A glutamate on an exposed strand of the bacterial ribosome hibernation promoting factor lies at the center of this site, with a sheet on one side and an arginine-rich helix on the other. The binder is a nanobody, numbered sequentially rather than by an antibody scheme. All structures and binding effects here come from computation, not measurement.

Target: MNLQIQSHDFALTEGLRQHVETRLACALNHGQEVVTRIVVRLADVNGPRGGEDKSCSIEVRIKGAPALVVEDTQSDLYVAVDRASGRIGRTLDRYLARRREAAMPAASQQPSPAEERP

Starting nanobody: QVQLQESGGGTVQPGGSLKLSCSAAPELYRSSHFMGWFRQAPGQEREFVAGILWYIGSTYYADSVKGRFTISRDNAMNAVYLQMNSVKAEDTAVYYCAAAREGVIVGGADPGLYWGQGTQVTVSS

The two are predicted to dock like this:
């Protein structure tokens, strides 16, 4: 699994790098066989909400598929990483669930009586 | 009650240009982490077109539109825009604005998004 961490206007300390690695390993555990690349971007931003915000964005590339993308902002960068990691994990779960549905054989998808169309 | 409202759709010649706009309700705009555009052609699933992260400003594009479409935002207007250049017949679709308070799946419909009503873009002579 290829993990790249980019920091903008922050020094990437060993503690922060390990935190990102640990959180992403946990969040993406069930998708390791399909995830090909992870890019984490850390920044100090001033968005529409104003104030000093620490941002974490996570892009996950999937084999043969488009990316999964999340962002979170907080006053504390470690918290931003935690919340963004939770988001990307849930997003991966939604992707994997939809992928399983798309792979279902057509015969097992026969219309149910509840799908009667007017 | 309108959360997202698209405008700017219409008919355009192949090779032409069109600019779509999406206005967001102030609270949705402020709470969103990602806004973007999806499209749906008849008989097909809704697919990702372009998106922008709110705070870092990174942009994402489907491969089919890279180099031709540009996403941008205007915080004063609570809006995002899709500049469509060099349009092709395959770009004909209903274009939906979307906002995410969670993550986004690039390349497929995502039931966790807030959606606009859609605006038709037709590429024809």
């Amino acid at each position: 699994m290829n993990l790249q961490i980019q920091s903008h206007d922050f020094a990437l300390t060993e503690g922060l790098r390990q935190h990102v690695e640990t959180r992403l390993a946990c969040a993406l555990n069930h998708g390791q066989e399909v995830v090909t690349r992870i890019v984490v971007r850390l920044a100090d931003v001033n968005g529409p909400r104003g104030g000093e915000d620490k941002s974490c964005s996570i892009e996950v590339r999937i084999k043969g598929a488009p990316a999964l993308v999340v962002e979170d902002t907080q006053s504390d960068l470690y918290v931003a990483v935690d919340r963004a990691s939770g988001r990307i994990g849930r997003t991966l779960d939604r992707y994997l669930a939809r992928r399983r549905e798309a792979a279902m054989p057509a015969a097992s998808q026969q219309p149910s009586p509840a799908e009667e169309r007017p | 009650q309108v959360q997202l409202q698209e405008s700017g759709g219409g008919t355009v010649q192949p090779g032409g240009s069109l600019k779509l706009s999406c206005s967001a309700a102030p609270e949705l705009y402020r709470s969103s982490h990602f806004m973007g555009w999806f499209r749906q052609a008849p008989g097909q699933e809704r697919e990702f077109v372009a998106g922008i992260l709110w705070y870092i400003g990174s942009t994402y594009y489907a491969d089919s539109v890279k180099g031709r479409f540009t996403i941008s935002r205007d915080n004063a207007m609570n809006a995002v825009y899709l500049q469509m250049n060099s349009v092709k017949a395959e770009d004909t679709a209903v274009y939906y604005c979307a906002a995410a308070r969670e993550g986004v799946i690039v390349g497929g419909a995502d039931p966790g998004l807030y959606w606009g009503q859609g605006t038709q873009v037709t590429v024809s002579s």

That glutamate, the target's Glu71, meets CDR1 and CDR2. CDR3 pairs backbone to backbone with target Ala67 and Val69 and reaches the helix bearing Arg87, Arg90, Arg94 and Arg98. Every mutation is made in the nanobody, on the best design so far, which serves as the baseline.

## Candidate 1: G107Y/D110Q

G107Y/D110Q has a predicted consequence for complex formation: a loss. In CDR3, Gly107 only grazes target Pro66, while Asp110 forms a salt bridge with target Arg94. The variant has no reliable pose, so added bulk and lost charge are both suspects.

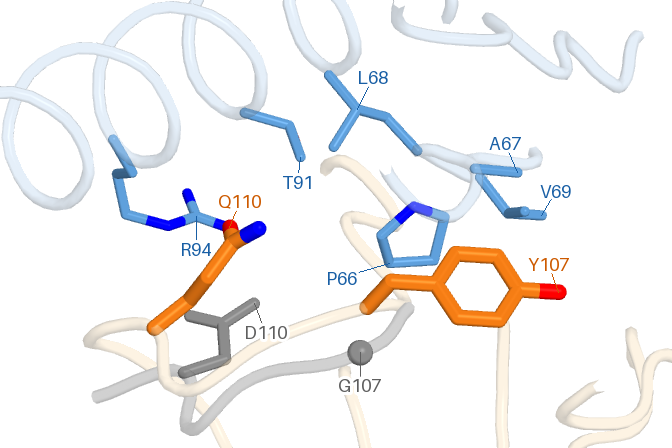
G107Y/D110Q laid onto the baseline pose near target Pro66 and Arg94, with old side chains gray, new ones orange and target residues blue. The close-ups each come from a single predicted structure, whose polar contacts are dashed; a bond that most other predictions lack is treated as absent in the text.

## Candidate 2: H33E/I105E

The H33E/I105E variant is modelled as impaired in binding. His33 in CDR1 rests on target Glu71 and hydrogen-bonds to Arg87; Ile105 in CDR3 lies against target Leu68 and Tyr95. No convincing complex emerges, but a carboxylate could plausibly suffer in either place, beside another acid or against hydrophobic side chains.

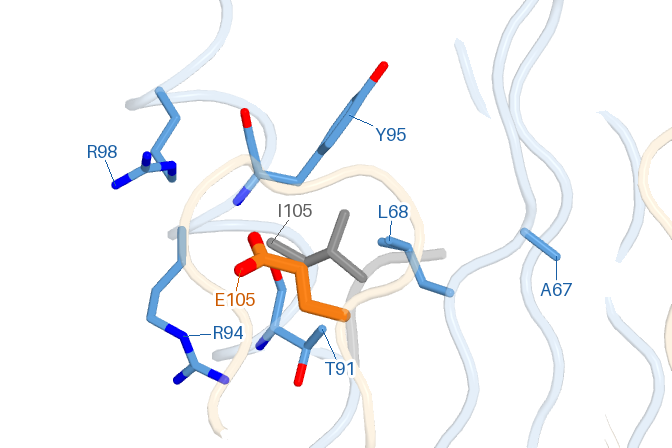
I105E near target Leu68 and Tyr95.

## Candidate 3: Y60I/I105T

The computed outcome of Y60I/I105T is a loss of binding. Tyr60 in CDR2 hydrogen-bonds to target Arg41 and covers Glu59 and Val69. Isoleucine lacks that hydroxyl, and threonine at 105 offers less hydrophobic surface. With the pose uncertain, either could be responsible.

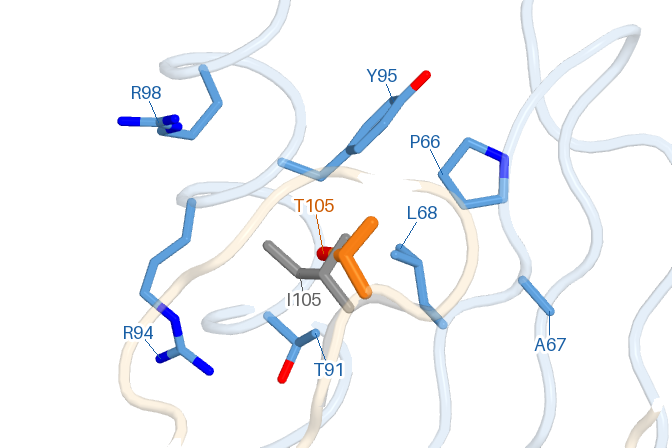
I105T near target Leu68 and Tyr95.

## Candidate 4: H33Y/V104T

H33Y/V104T reduces predicted affinity. Val104 in CDR3 pairs with the backbone of target Val69 and leans on its side chain. Threonine keeps the shape but adds polarity, while tyrosine enlarges position 33. The variant cannot be placed confidently, and the effects remain entangled.

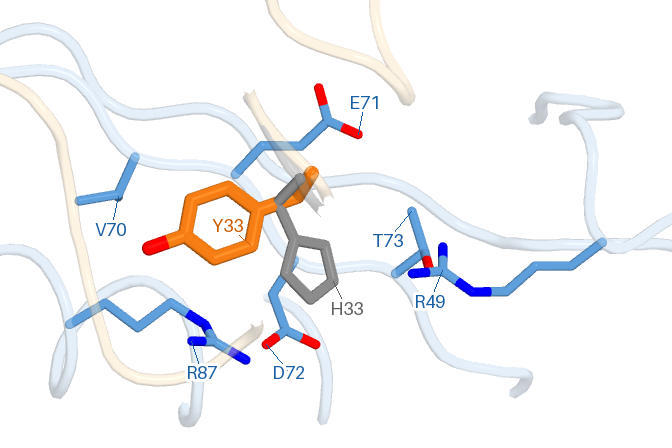
H33Y laid onto the baseline pose near target Glu71 and Arg87.

## Candidate 5: S58T/P111D

S58T/P111D is predicted to be strongly favorable for binding. Position 58 in CDR2 just brushes target Arg41 as either serine or threonine. In CDR3, Pro111 hardly reaches target Arg98, whereas Asp111 lies against it and forms a salt bridge. That charge pair is the likelier explanation, though it is not tested alone. Both mutations enter the baseline.

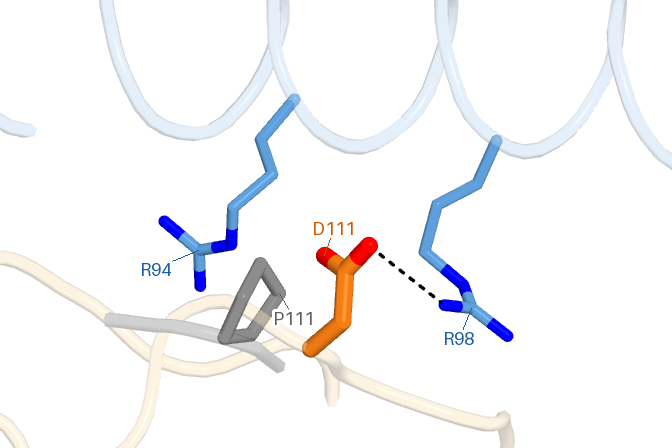
P111D beside target Arg94 and Arg98.

## Candidate 6: Y60L

The Y60L complex is expected to bind less tightly than the baseline. The binder's Tyr60 now hydrogen-bonds to target Glu59 and lies over both it and Val69. Leucine keeps only the Val69 contact, suggesting that the ring's reach and hydroxyl matter.

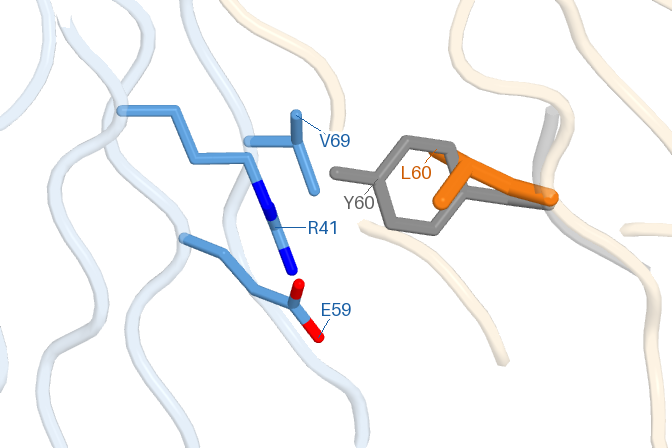
Y60L near target Arg41, Glu59 and Val69.

## Candidate 7: V104S

For V104S, the predicted consequence is a large loss of binding, and no dependable pose remains. Serine could in principle make the same backbone bonds to target Val69, so I suspect valine's hydrophobic contact and preference for strand geometry hold that pairing together.

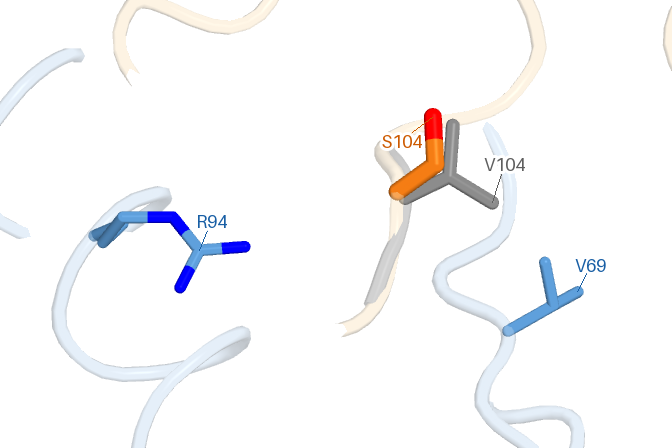
V104S near target Val69 and Arg94.

## Candidate 8: G103A

Binding-wise, G103A is predicted to be impaired. Gly103 in CDR3 makes a backbone hydrogen bond to target Arg94; alanine instead touches target Val70 and Thr91. The binder's Arg101 and Glu102 lose their bonds to Arg87, and Asp110 its bridge to Arg94. Even a methyl group seems to displace the loop from the helix.

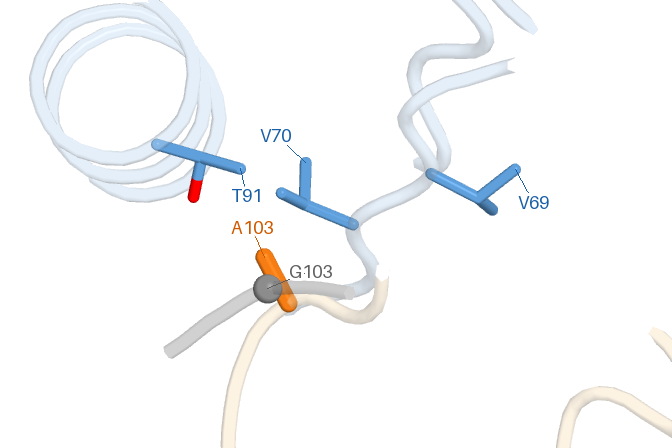
G103A among target Val69, Val70 and Thr91.

## Candidate 9: G103Y/V104Y

The modelled outcome of G103Y/V104Y is a severe loss of binding. Large rings replace the compact CDR3 residues that meet target Arg94 and Val69. Crowding is a reasonable guess, but there is no trustworthy pose to show it.

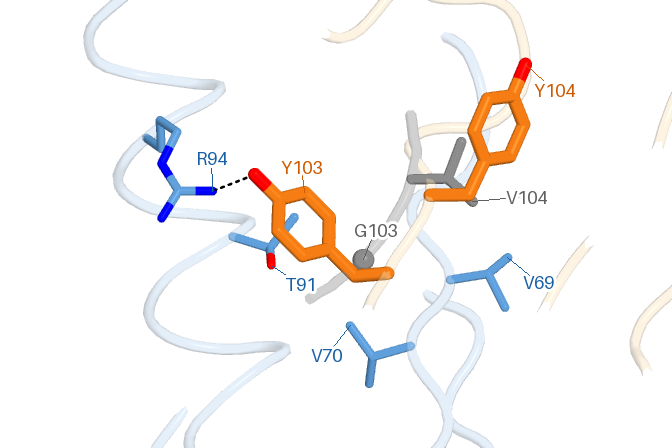
G103Y/V104Y near target Val69, Val70, Thr91 and Arg94.

## Candidate 10: D111Y

D111Y lowers computed affinity. Tyrosine still lies against target Arg98 but cannot form the salt bridge, which supports a role for charge here. In CDR2, Trp54 also loses its backbone bond to target Glu71, and Ile56 its contacts with Ala43 and Ser57, so the cost may not be purely local.

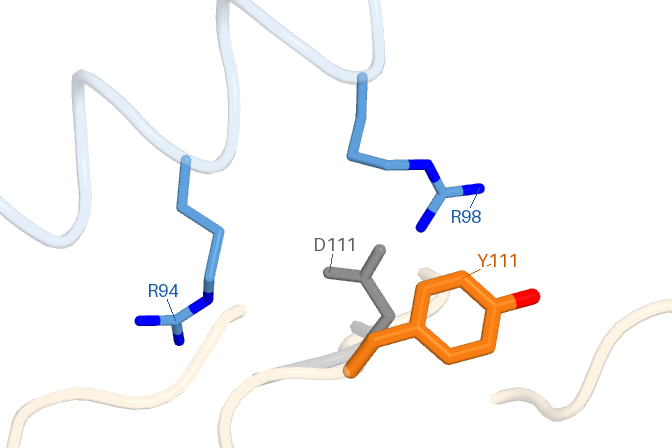
D111Y beside target Arg94 and Arg98.

## Candidate 11: H33Y

H33Y alone is predicted to favor binding. Histidine's hydrogen bonds to target Arg87 and the Glu71 backbone give way to a broader ring contact across Glu71, Asp72, Thr73 and Arg87. That coverage apparently outweighs both those bonds and the binder's Ile56 slipping off target Ser55 and Ser57. Tyr33 joins the baseline. The result casts suspicion on V104T in candidate 4, although the background differs.

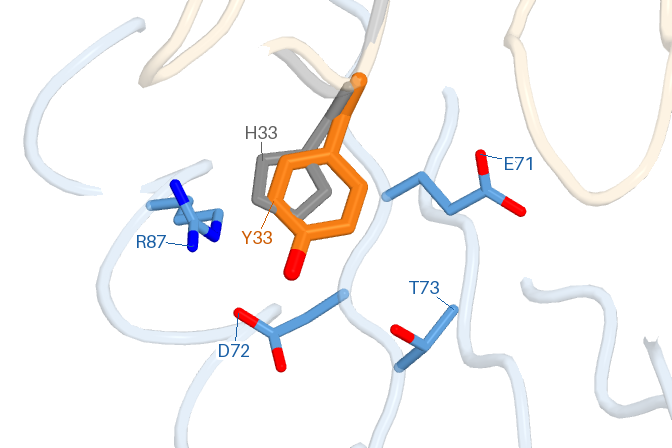
H33Y beside target Glu71, Asp72, Thr73 and Arg87.

## Candidate 12: G103K

The G103K complex is expected to bind far less tightly than the baseline, and its pose is unresolved. In place of the glycine that bonds to target Arg94, lysine brings bulk and positive charge toward an already basic helix. As with alanine, lack of room may be explanation enough.

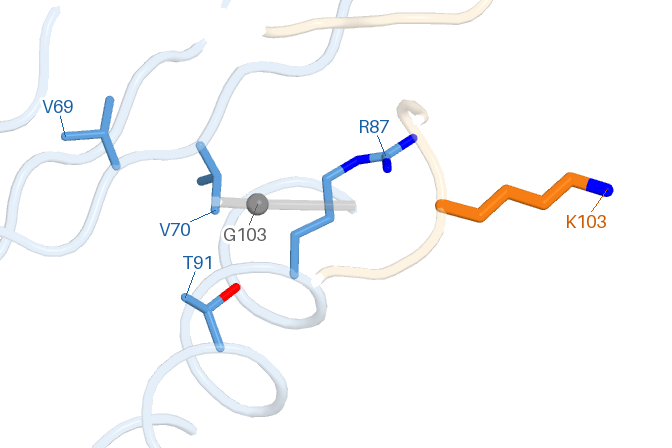
G103K laid onto the baseline pose near target Val69, Val70, Arg87 and Thr91.

## Candidate 13: Y33F/I56F

Y33F/I56F brings a predicted gain in complex formation. Phe33 keeps target Glu71 but trades Asp72, Thr73 and Arg87 for the hydrophobic Val69 and Val70. In CDR2, Phe56 retains isoleucine's contacts with target Arg41, Ala43 and Glu71 and extends over Leu42, Ser55 and Ser57. The binder's Tyr55 shifts from target Val45 toward Ala43 and Ser55, and its Glu102 gains a backbone bond to Arg87. Better coverage of the sheet probably helps, though neither ring can take sole credit. Both are carried forward.

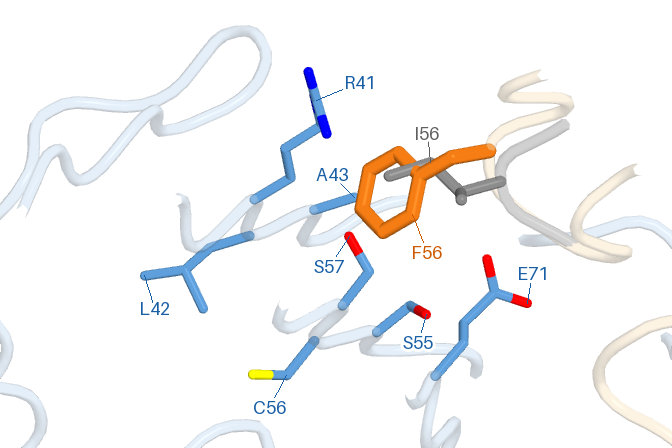
I56F over target Arg41, Leu42, Ala43, Ser55, Ser57 and Glu71.

## Candidate 14: Y55V/D110E

Modelled binding is essentially unchanged in Y55V/D110E. Valine in CDR2 gives up tyrosine's contacts with target Ala43 and Thr73 and its hydrogen bond to the Asp53 backbone. It keeps target Ser55 and Glu71, including the backbone bond to the latter. Glu110 preserves the bridge to target Arg94. Both may be tolerated, or their effects may cancel; the baseline stays.

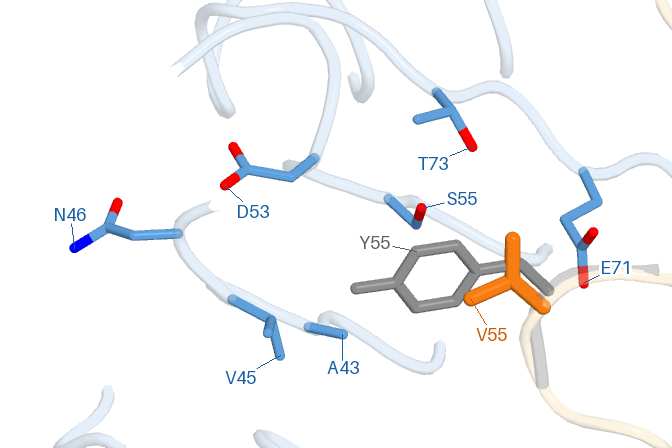
Y55V near target Ala43, Asp53, Ser55, Glu71 and Thr73.

## Candidate 15: W54Y/F56D

The predicted outcome of W54Y/F56D is weaker binding. Trp54 in CDR2 rests on target Arg49, whereas tyrosine merely skims Glu71. Asp56 gains a salt bridge to target Arg41 but gives up the ring's broad contact and sits close to the like-charged Glu71. The binder's Tyr55 also leaves target Ala43 and Ser55. The new bridge apparently cannot repay the combined losses.

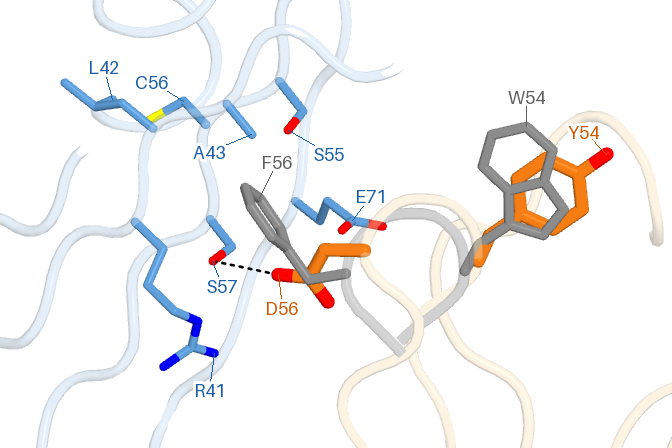
W54Y/F56D near target Arg41, Ala43, Ser55, Ser57 and Glu71.

## Candidate 16: L53H/G107N

L53H/G107N sharply reduces predicted affinity. His53 in CDR2 keeps leucine's contact with target Val69 and adds a hydrogen bond to Glu71, while Asn107 meets target Ala65 where glycine grazed Pro66. The binder's Tyr55 regains target Val45, but Phe56 loses its hold on Glu71, and Glu102 its backbone bond to Arg87. Those losses may contribute, though they do not clearly explain so large a drop.

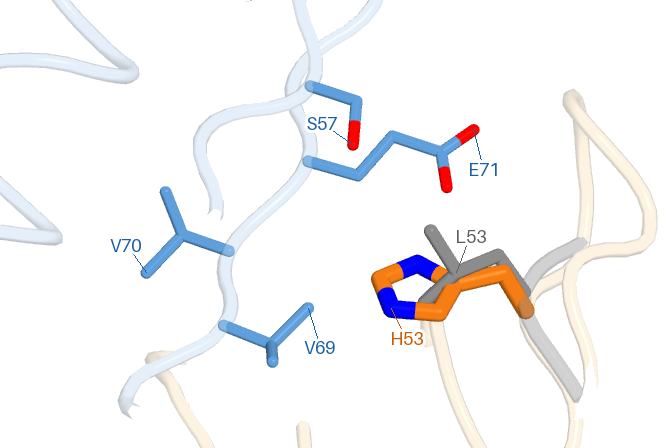
L53H near target Ser57, Val69, Val70 and Glu71.

## What the target wants

The best design is candidate 13, carrying H33F/I56F/S58T/P111D relative to the start. Its interface is modelled with confidence, and its predicted binding is far better than the starting nanobody's.

Final nanobody: QVQLQESGGGTVQPGGSLKLSCSAAPELYRSSFFMGWFRQAPGQEREFVAGILWYFGTTYYADSVKGRFTISRDNAMNAVYLQMNSVKAEDTAVYYCAAAREGVIVGGADDGLYWGQGTQVTVSS

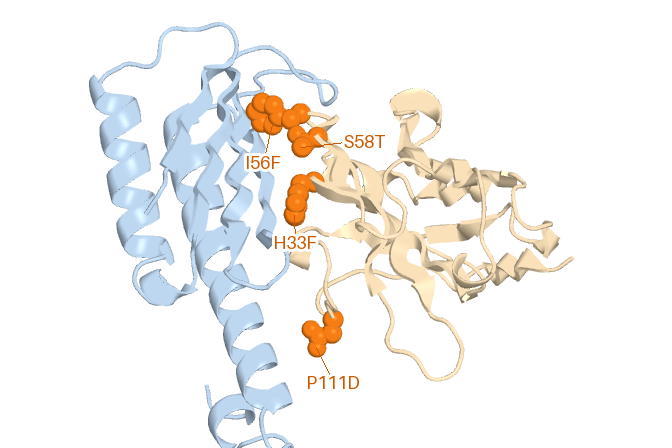
The final complex, with the target pale blue, the binder pale orange and side chains that differ from the start as orange spheres.

The predictions favor aromatic coverage of the target's sheet: binder Phe33 over Val69 to Glu71, Phe56 across the neighboring strands, and Tyr60 reaching Glu59. Position 55 appears more forgiving, with its backbone bond to target Glu71 surviving a smaller side chain.

In CDR3, they favor glycine at 103, followed by hydrophobic Val104, Ile105 and Val106 along target Ala67 to Val69. Acidic side chains at binder positions 102, 110 and 111 complement target Arg90, Arg94 and Arg98, respectively.

The changes to avoid, on these predictions, are any side chain at 103, a small polar residue at 104, and loss of the charge at 111 or the tyrosine at 60. Polar replacements at 53, 56 and 105 and larger residues at 107 also look unpromising, though they were tried only in pairs. A new hydrogen bond or salt bridge seems worthwhile only when the surrounding contacts survive it.